User: The target is a RidA family protein from Alphaproteobacteria: MGGMMREVVTTPDAPASTSPVALGTRGGGMVFVSGQMPRDPATGLIPPDGAEQARLSMQHCLAILKAAGSGPDKVLMAWVYVTDLAVKPAVNAVFRDTFGDRPVARNMVAVSDIGDAALVEISLIALA

The starting design is an 83-residue minibinder: MEEKFSLEEMQKKLEQLIRKFLKEFKKENDPSKYSFSEALRMFYKYLRENDGNLGISEFSSEEYRKLQKFLIELFKELWEELQ

Modelled complex:
């Protein structure tokens, strides 16, 4: 039976999307977290510092995982988009803080534009 | 019906907040001991703590880029005056 329906993940603890996409989806024992813009939910601003952007983007991803009944220990894969690879050390520090001794699979690539002058955007794939 | 600040209204609000922040900063800190980036990060924290529901996320990408440019440039000008 194909009764494993796609479930939309919602939470007030991550910024609302202004695009026609979910914050995350859950199904088939997996959680997919959409790319998280590093927007501070308190001010609506994306801070200019790439290290802070990496922290915020991950923070939003983790809030969405929590709402889905998942967490950092269940993450299998991360996708990191940057507009300048110079921020890689800052992204690595966030990954070290988040995953510790249990690293996750990751792609990090430079792209021409993420939108809103963002420097960093992270998405995750995890077990539910 | 939701009310949305115009870009110009938000720019005026941000200028007021920047000036207030820097006035308070100078009273308690020596500006020569801080970089521009450190001061800007402290301003961002100040916004979060003092006026955190600005509605900026409702602006278009183009409006947001203009607002971000305005904020960074004004902060830099006023910060340099403190040096």

What is the site like?

Model: It is made of target loops: A16 to S19, R39 to D49, and D116, A117 and L119. They mix charged and hydroxyl-bearing side chains with nonpolar ones. The starting design, our first baseline, has no reliable pose on the target. All structures and binding effects here are computed rather than measured, and may be mistaken.

User: What does G to V at position 52, in a binder loop, do?

Model: Predicted affinity falls. Neither version has a dependable pose, so contacts cannot explain why.

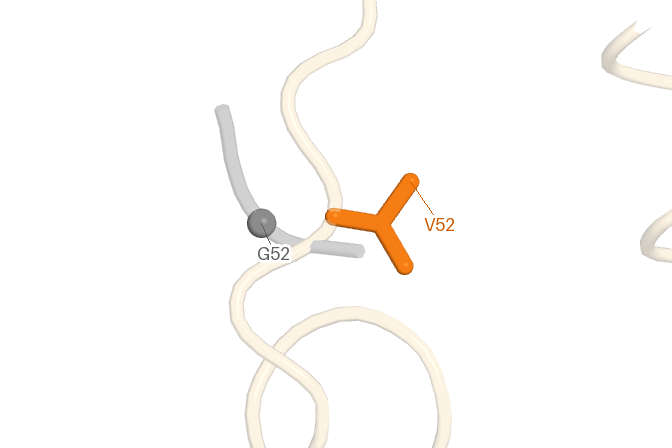
G to V at position 52, with no target residue near enough to draw; close-ups show old side chains gray, new ones orange and target residues blue. Here and below, any dashes link polar atoms that lie close in one sampled model; only those that persist from model to model count as bonds in the text.

User: What about R to Y at position 41, L to V at position 54, S to N at position 61 and R to Y at position 65?

Model: The combination is inferior by the score. These mutations span helix 2, a loop and helix 3, and still yield no clear interface. The baseline stays.

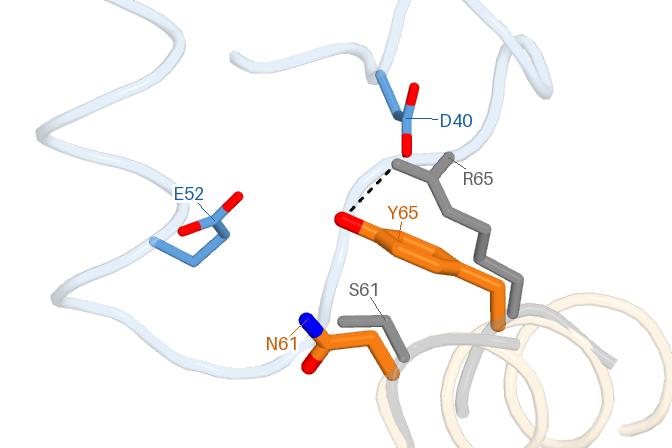
R to Y at position 65 and S to N at position 61, with target D40 and E52.

User: And S to D at position 61 with R to S at position 65, both in helix 3?

Model: Predicted affinity rises sharply, making this the baseline. A defined pose appears, with binder D61 hydrogen bonding to target S17 and S19 and to the backbone of T18 and S19. Binder S65 hydrogen bonds to target D116. A carboxylate suits a loop offering hydroxyls and backbone amides, though this step isolates neither mutation.

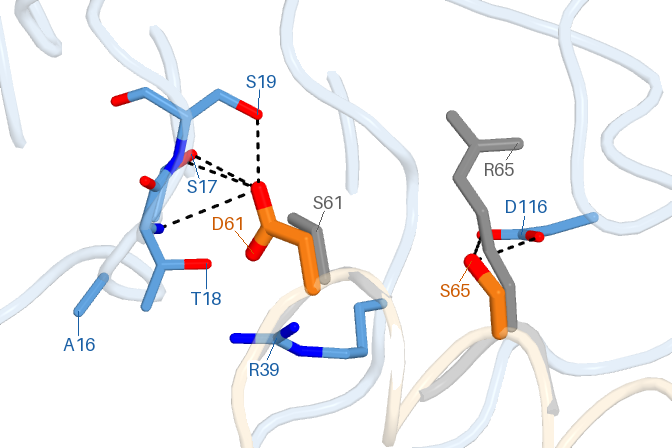
S to D at position 61 and R to S at position 65, with target S17, T18, S19 and D116.

User: How does L to S at position 40, in helix 2, fare?

Model: It is predicted to diminish binding greatly and is dropped. Binder L40 rests against target P48, whereas serine meets D49. Binder R41 loses target P48 and D49, and binder Y44 loses its hydrogen bond to target T43. New contacts from binder S37, I56 and Y64 apparently fail to compensate.

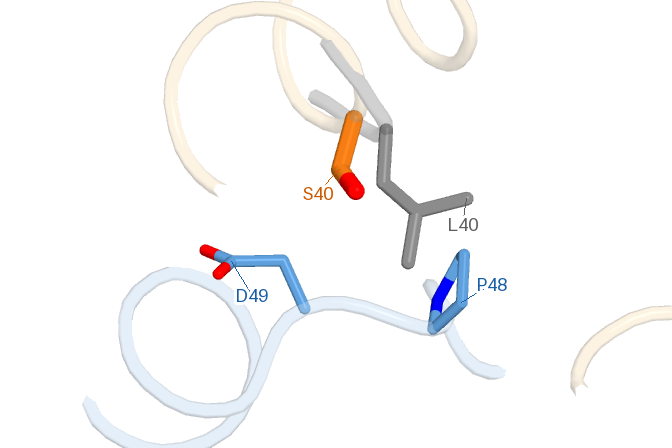
L to S at position 40, with target P48 and D49.

User: What about L to Q at position 54, in the loop?

Model: Predicted affinity is much lower. Leucine lies against target T43, while glutamine only grazes A42. Nonpolar packing probably matters here, and leucine stays.

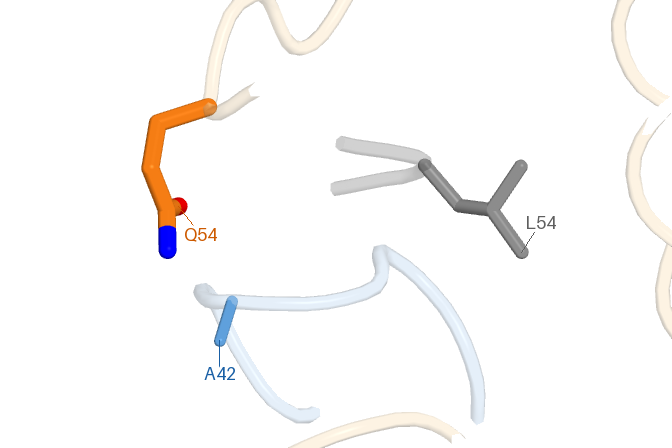
L to Q at position 54, with target A42.

User: And next door, G to W at position 55?

Model: That is far inferior by the score. Glycine makes a backbone-to-backbone hydrogen bond with target T43, and with tryptophan the pose becomes uncertain. The bulky ring may not fit beside this target loop.

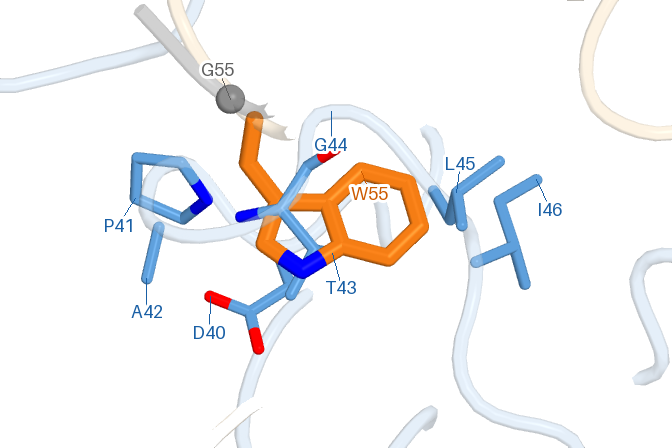
G to W at position 55, with target D40 through I46.

User: What follows from Y to K at position 64 with Q to N at position 68?

Model: Predicted affinity falls steeply, and no reliable pose remains. In the baseline's helix 3, Y64 leans on target R39, while Q68 hydrogen bonds to the backbone of target I46 and touches D116. Either loss could be responsible.

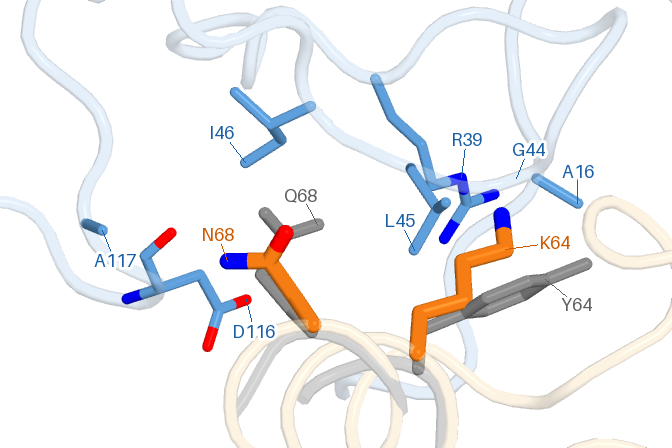
Y to K at position 64 and Q to N at position 68, with target R39, I46 and D116.

User: And Y to N at position 64 alone?

Model: Predicted affinity is again far lower, with the binder's placement unresolved. Asparagine is small and polar, and probably cannot replace the broad ring that tyrosine lays against target R39.

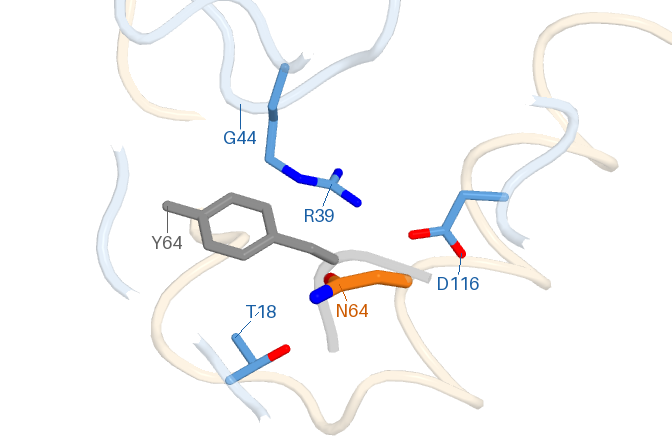
Y to N at position 64, with target T18, R39, G44 and D116.

User: What does S to R at position 37, in helix 2, do?

Model: It is predicted to boost binding and joins the baseline. Serine has no consistent target contact, while the longer arginine just brushes target L119. So light a touch hardly explains the gain.

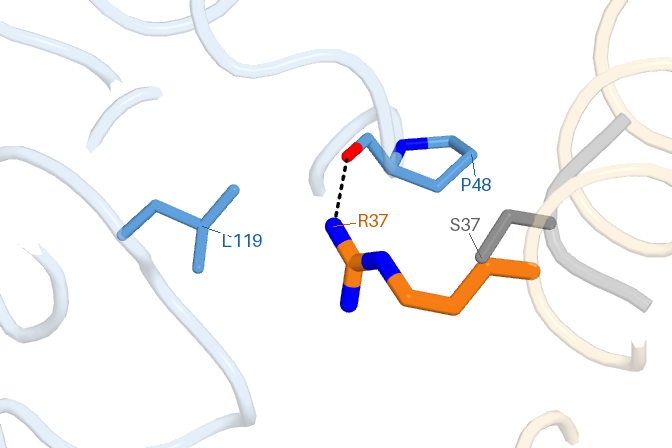
S to R at position 37, with target P48 and L119.

User: How about Y to L at position 64?

Model: Leucine is inferior by the score, so tyrosine stays. Contact with target R39 survives, but that with G44 goes. Elsewhere, binder R41 and L71 lose target P48 and L45 respectively, although other contacts form. Leucine seems to replace only part of the ring's surface.

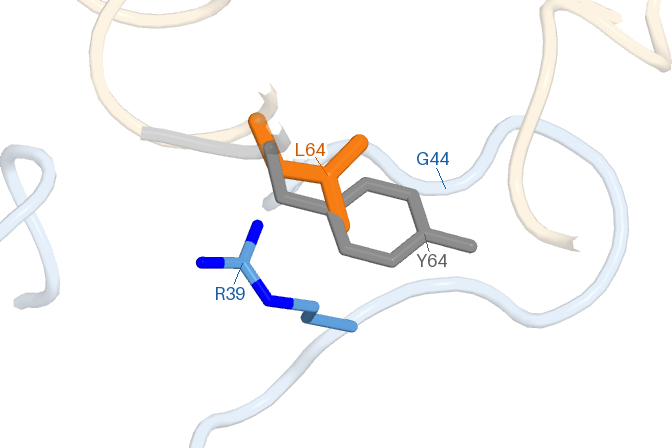
Y to L at position 64, with target R39 and G44.

User: And R to I at position 41, in helix 2?

Model: Predicted affinity is higher, and the mutation is kept. Arginine contacts target P48, while isoleucine covers both P48 and D49. A branched nonpolar side chain plausibly fits the proline better. The gain comes despite a lost salt bridge between binder R48 and target E52.

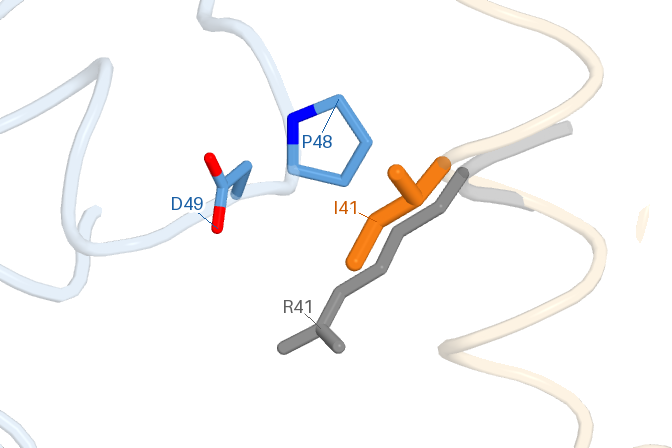
R to I at position 41, with target P48 and D49.

User: What about L to F at position 40 with G to Q at position 55?

Model: Predicted affinity is about unchanged, so the baseline stands. Phenylalanine meets target P48 as leucine does. Glutamine gives up glycine's backbone hydrogen bond, made in this baseline with target A42. That bond may be dispensable, unless the mutations offset each other.

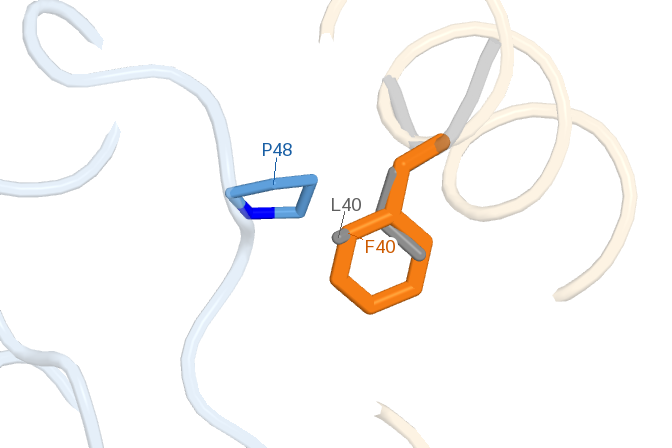
L to F at position 40, with target P48.

User: Suppose a step combines R to I at position 37, D to L at position 61, Y to Q at position 64 and L to W at position 67?

Model: The result is far inferior by the score and has no trustworthy pose. In the baseline, binder R37 now hydrogen bonds to the backbone of target P48, and binder L67 sits against target L45. Both are replaced, along with the binder's D61 carboxylate and Y64 ring, so no single mutation can be blamed.

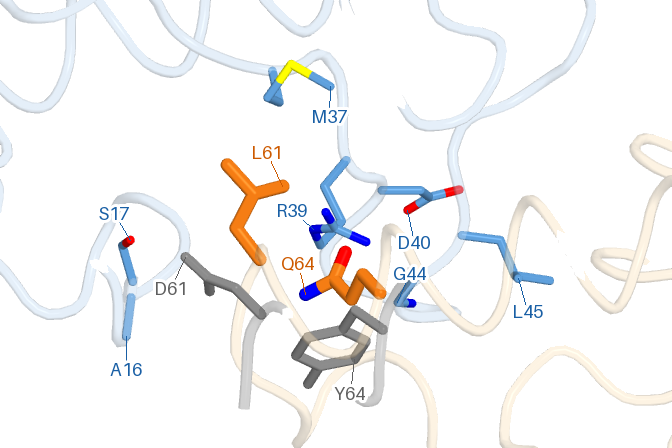
D to L at position 61 and Y to Q at position 64, with target A16, S17, R39 and G44.

User: And L to I at position 54?

Model: The two are roughly level by the score, and leucine stays. Its backbone hydrogen bond with target A42 in this baseline gives way to faint contacts with T43 and L45. Set beside glutamine, this suggests that nonpolar character matters more than exact shape.

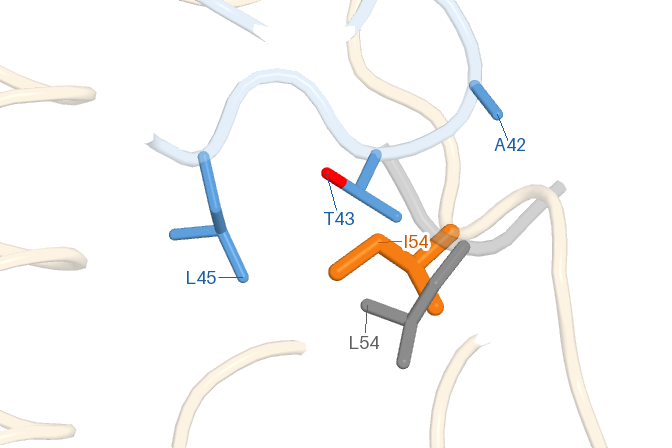
L to I at position 54, with target A42, T43 and L45.

User: What about M to S at position 1, L to S at position 40, L to F at position 71 and W to F at position 79?

Model: Predicted affinity rises, and all four enter the baseline. In helix 3, F71 keeps leucine's contact with target L45, which L14 from binder helix 1 now also reaches. Binder positions 1 and 79 have no lasting target contact before or after. Binder S40 retains target P48 this time, unlike when it fares badly alone on an earlier baseline. Fuller burial of target L45 may help, but no mutation can be credited separately.

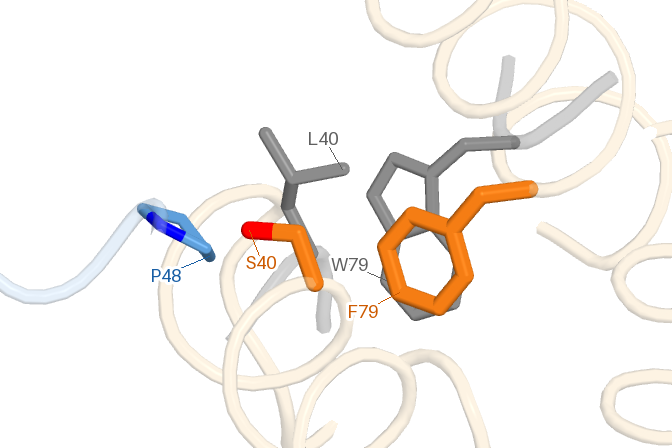
L to S at position 40 and W to F at position 79, with target P48.

User: How about L to A at position 47, R to K at position 48, L to R at position 54 and D to Q at position 61?

Model: Together they are predicted to diminish binding severely, and the pose shifts. Binder positions 47 and 54 lose their packing against target T43, though binder K48 touches it and preserves the salt bridge to target D40. Binder Q61 trades aspartate's hydrogen bonds with target S17 to S19 for ones with A16 and R39. The new contacts seem poor substitutes, but the causes cannot be separated.

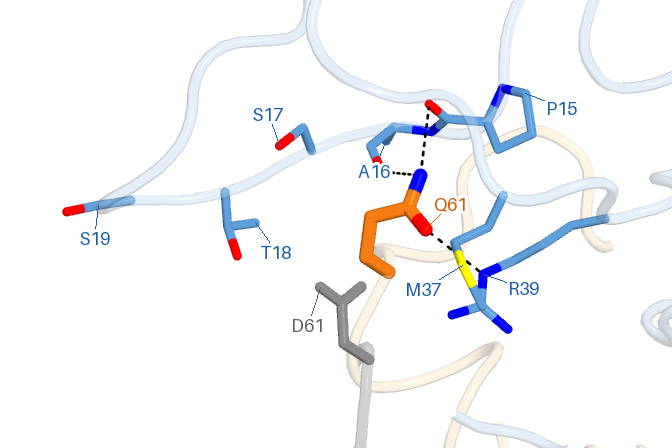
D to Q at position 61, with target A16, S17, T18, S19 and R39.

User: And G to E at position 55?

Model: Predicted affinity holds about steady, and glycine remains. Neither residue has a stable target contact here, although binder L54 loses touch with target T43. The position apparently tolerates a flexible polar side chain.

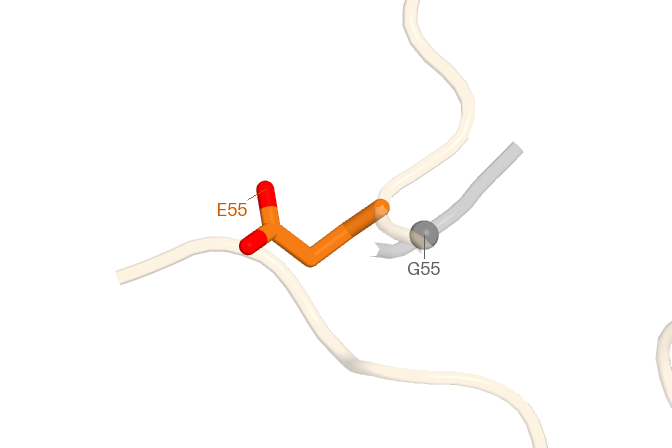
G to E at position 55, with no target residue near enough to draw.

User: What does Y to R at position 44, in helix 2, do?

Model: Predicted affinity falls a long way, leaving no dependable pose. Tyrosine hydrogen bonds to target D40 and T43 while nestling against L45, P47 and P48. Arginine could in principle pair with the aspartate, but probably cannot fill that largely nonpolar space as a ring does.

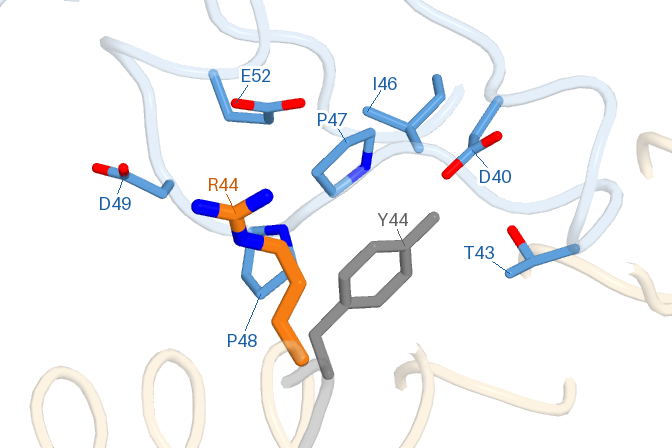
Y to R at position 44, with target D40, T43, P47 and P48.

User: And Q to L at position 68?

Model: By the score it is far inferior, and the pose is no longer well defined. Glutamine's amide hydrogen bonds to the backbone of target I46 and lies beside D116. Leucine is similar in size but cannot make that bond, which likely explains the loss.

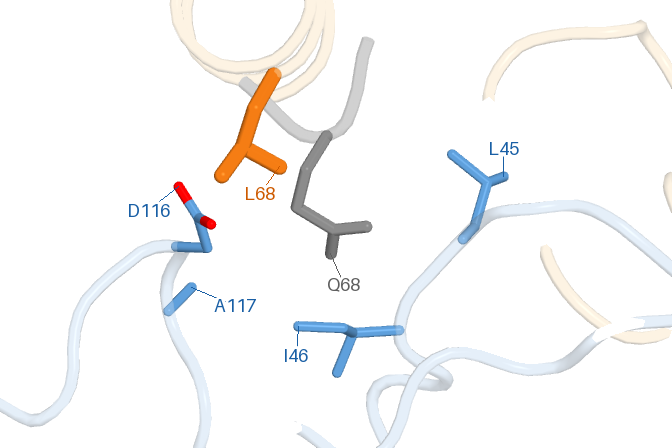
Q to L at position 68, with target L45, I46, D116 and A117.

User: Which design is best overall?

Model: The current baseline, which is far superior to the start by the score: SEEKFSLEEMQKKLEQLIRKFLKEFKKENDPSKYSFREASIMFYKYLRENDGNLGISEFSDEEYSKLQKFFIELFKELFEELQ

It carries the new residues S1, R37, S40, I41, D61, S65, F71 and F79, and its interface is predicted with confidence.

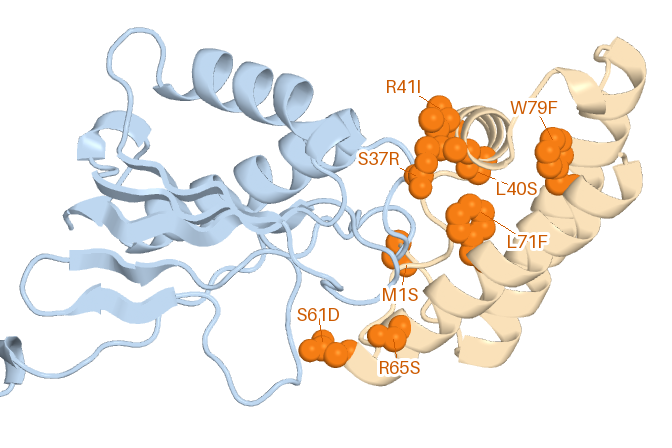
The final complex, with the target pale blue, the binder pale orange and side chains that differ from the start as orange spheres.

User: What does this target want from a binder?

Model: The predictions favor well-placed polar groups around a nonpolar center. On helix 3, that means aspartate at 61 for the target's S17 to S19 loop, alongside serine at 65 for target D116, and glutamine at 68 for the backbone of target I46. Tyrosine is preferred at binder position 44, where it both packs and hydrogen bonds, and at 64, against target R39 and G44.

In the best model, nonpolar binder residues L14, L67 and F71 surround target L45, binder I41 covers target P48, and binder L47 and L54 meet target T43. Binder R48 pairs with target D40, and binder R37 reaches the backbone of target P48. Several of these roles are never tested singly, and the choice at binder position 40 appears to depend on context.

The predictions argue against replacing either interface tyrosine, putting leucine at 68, making 54 polar or placing tryptophan at 55. Combinations that remove binder D61 also fare badly.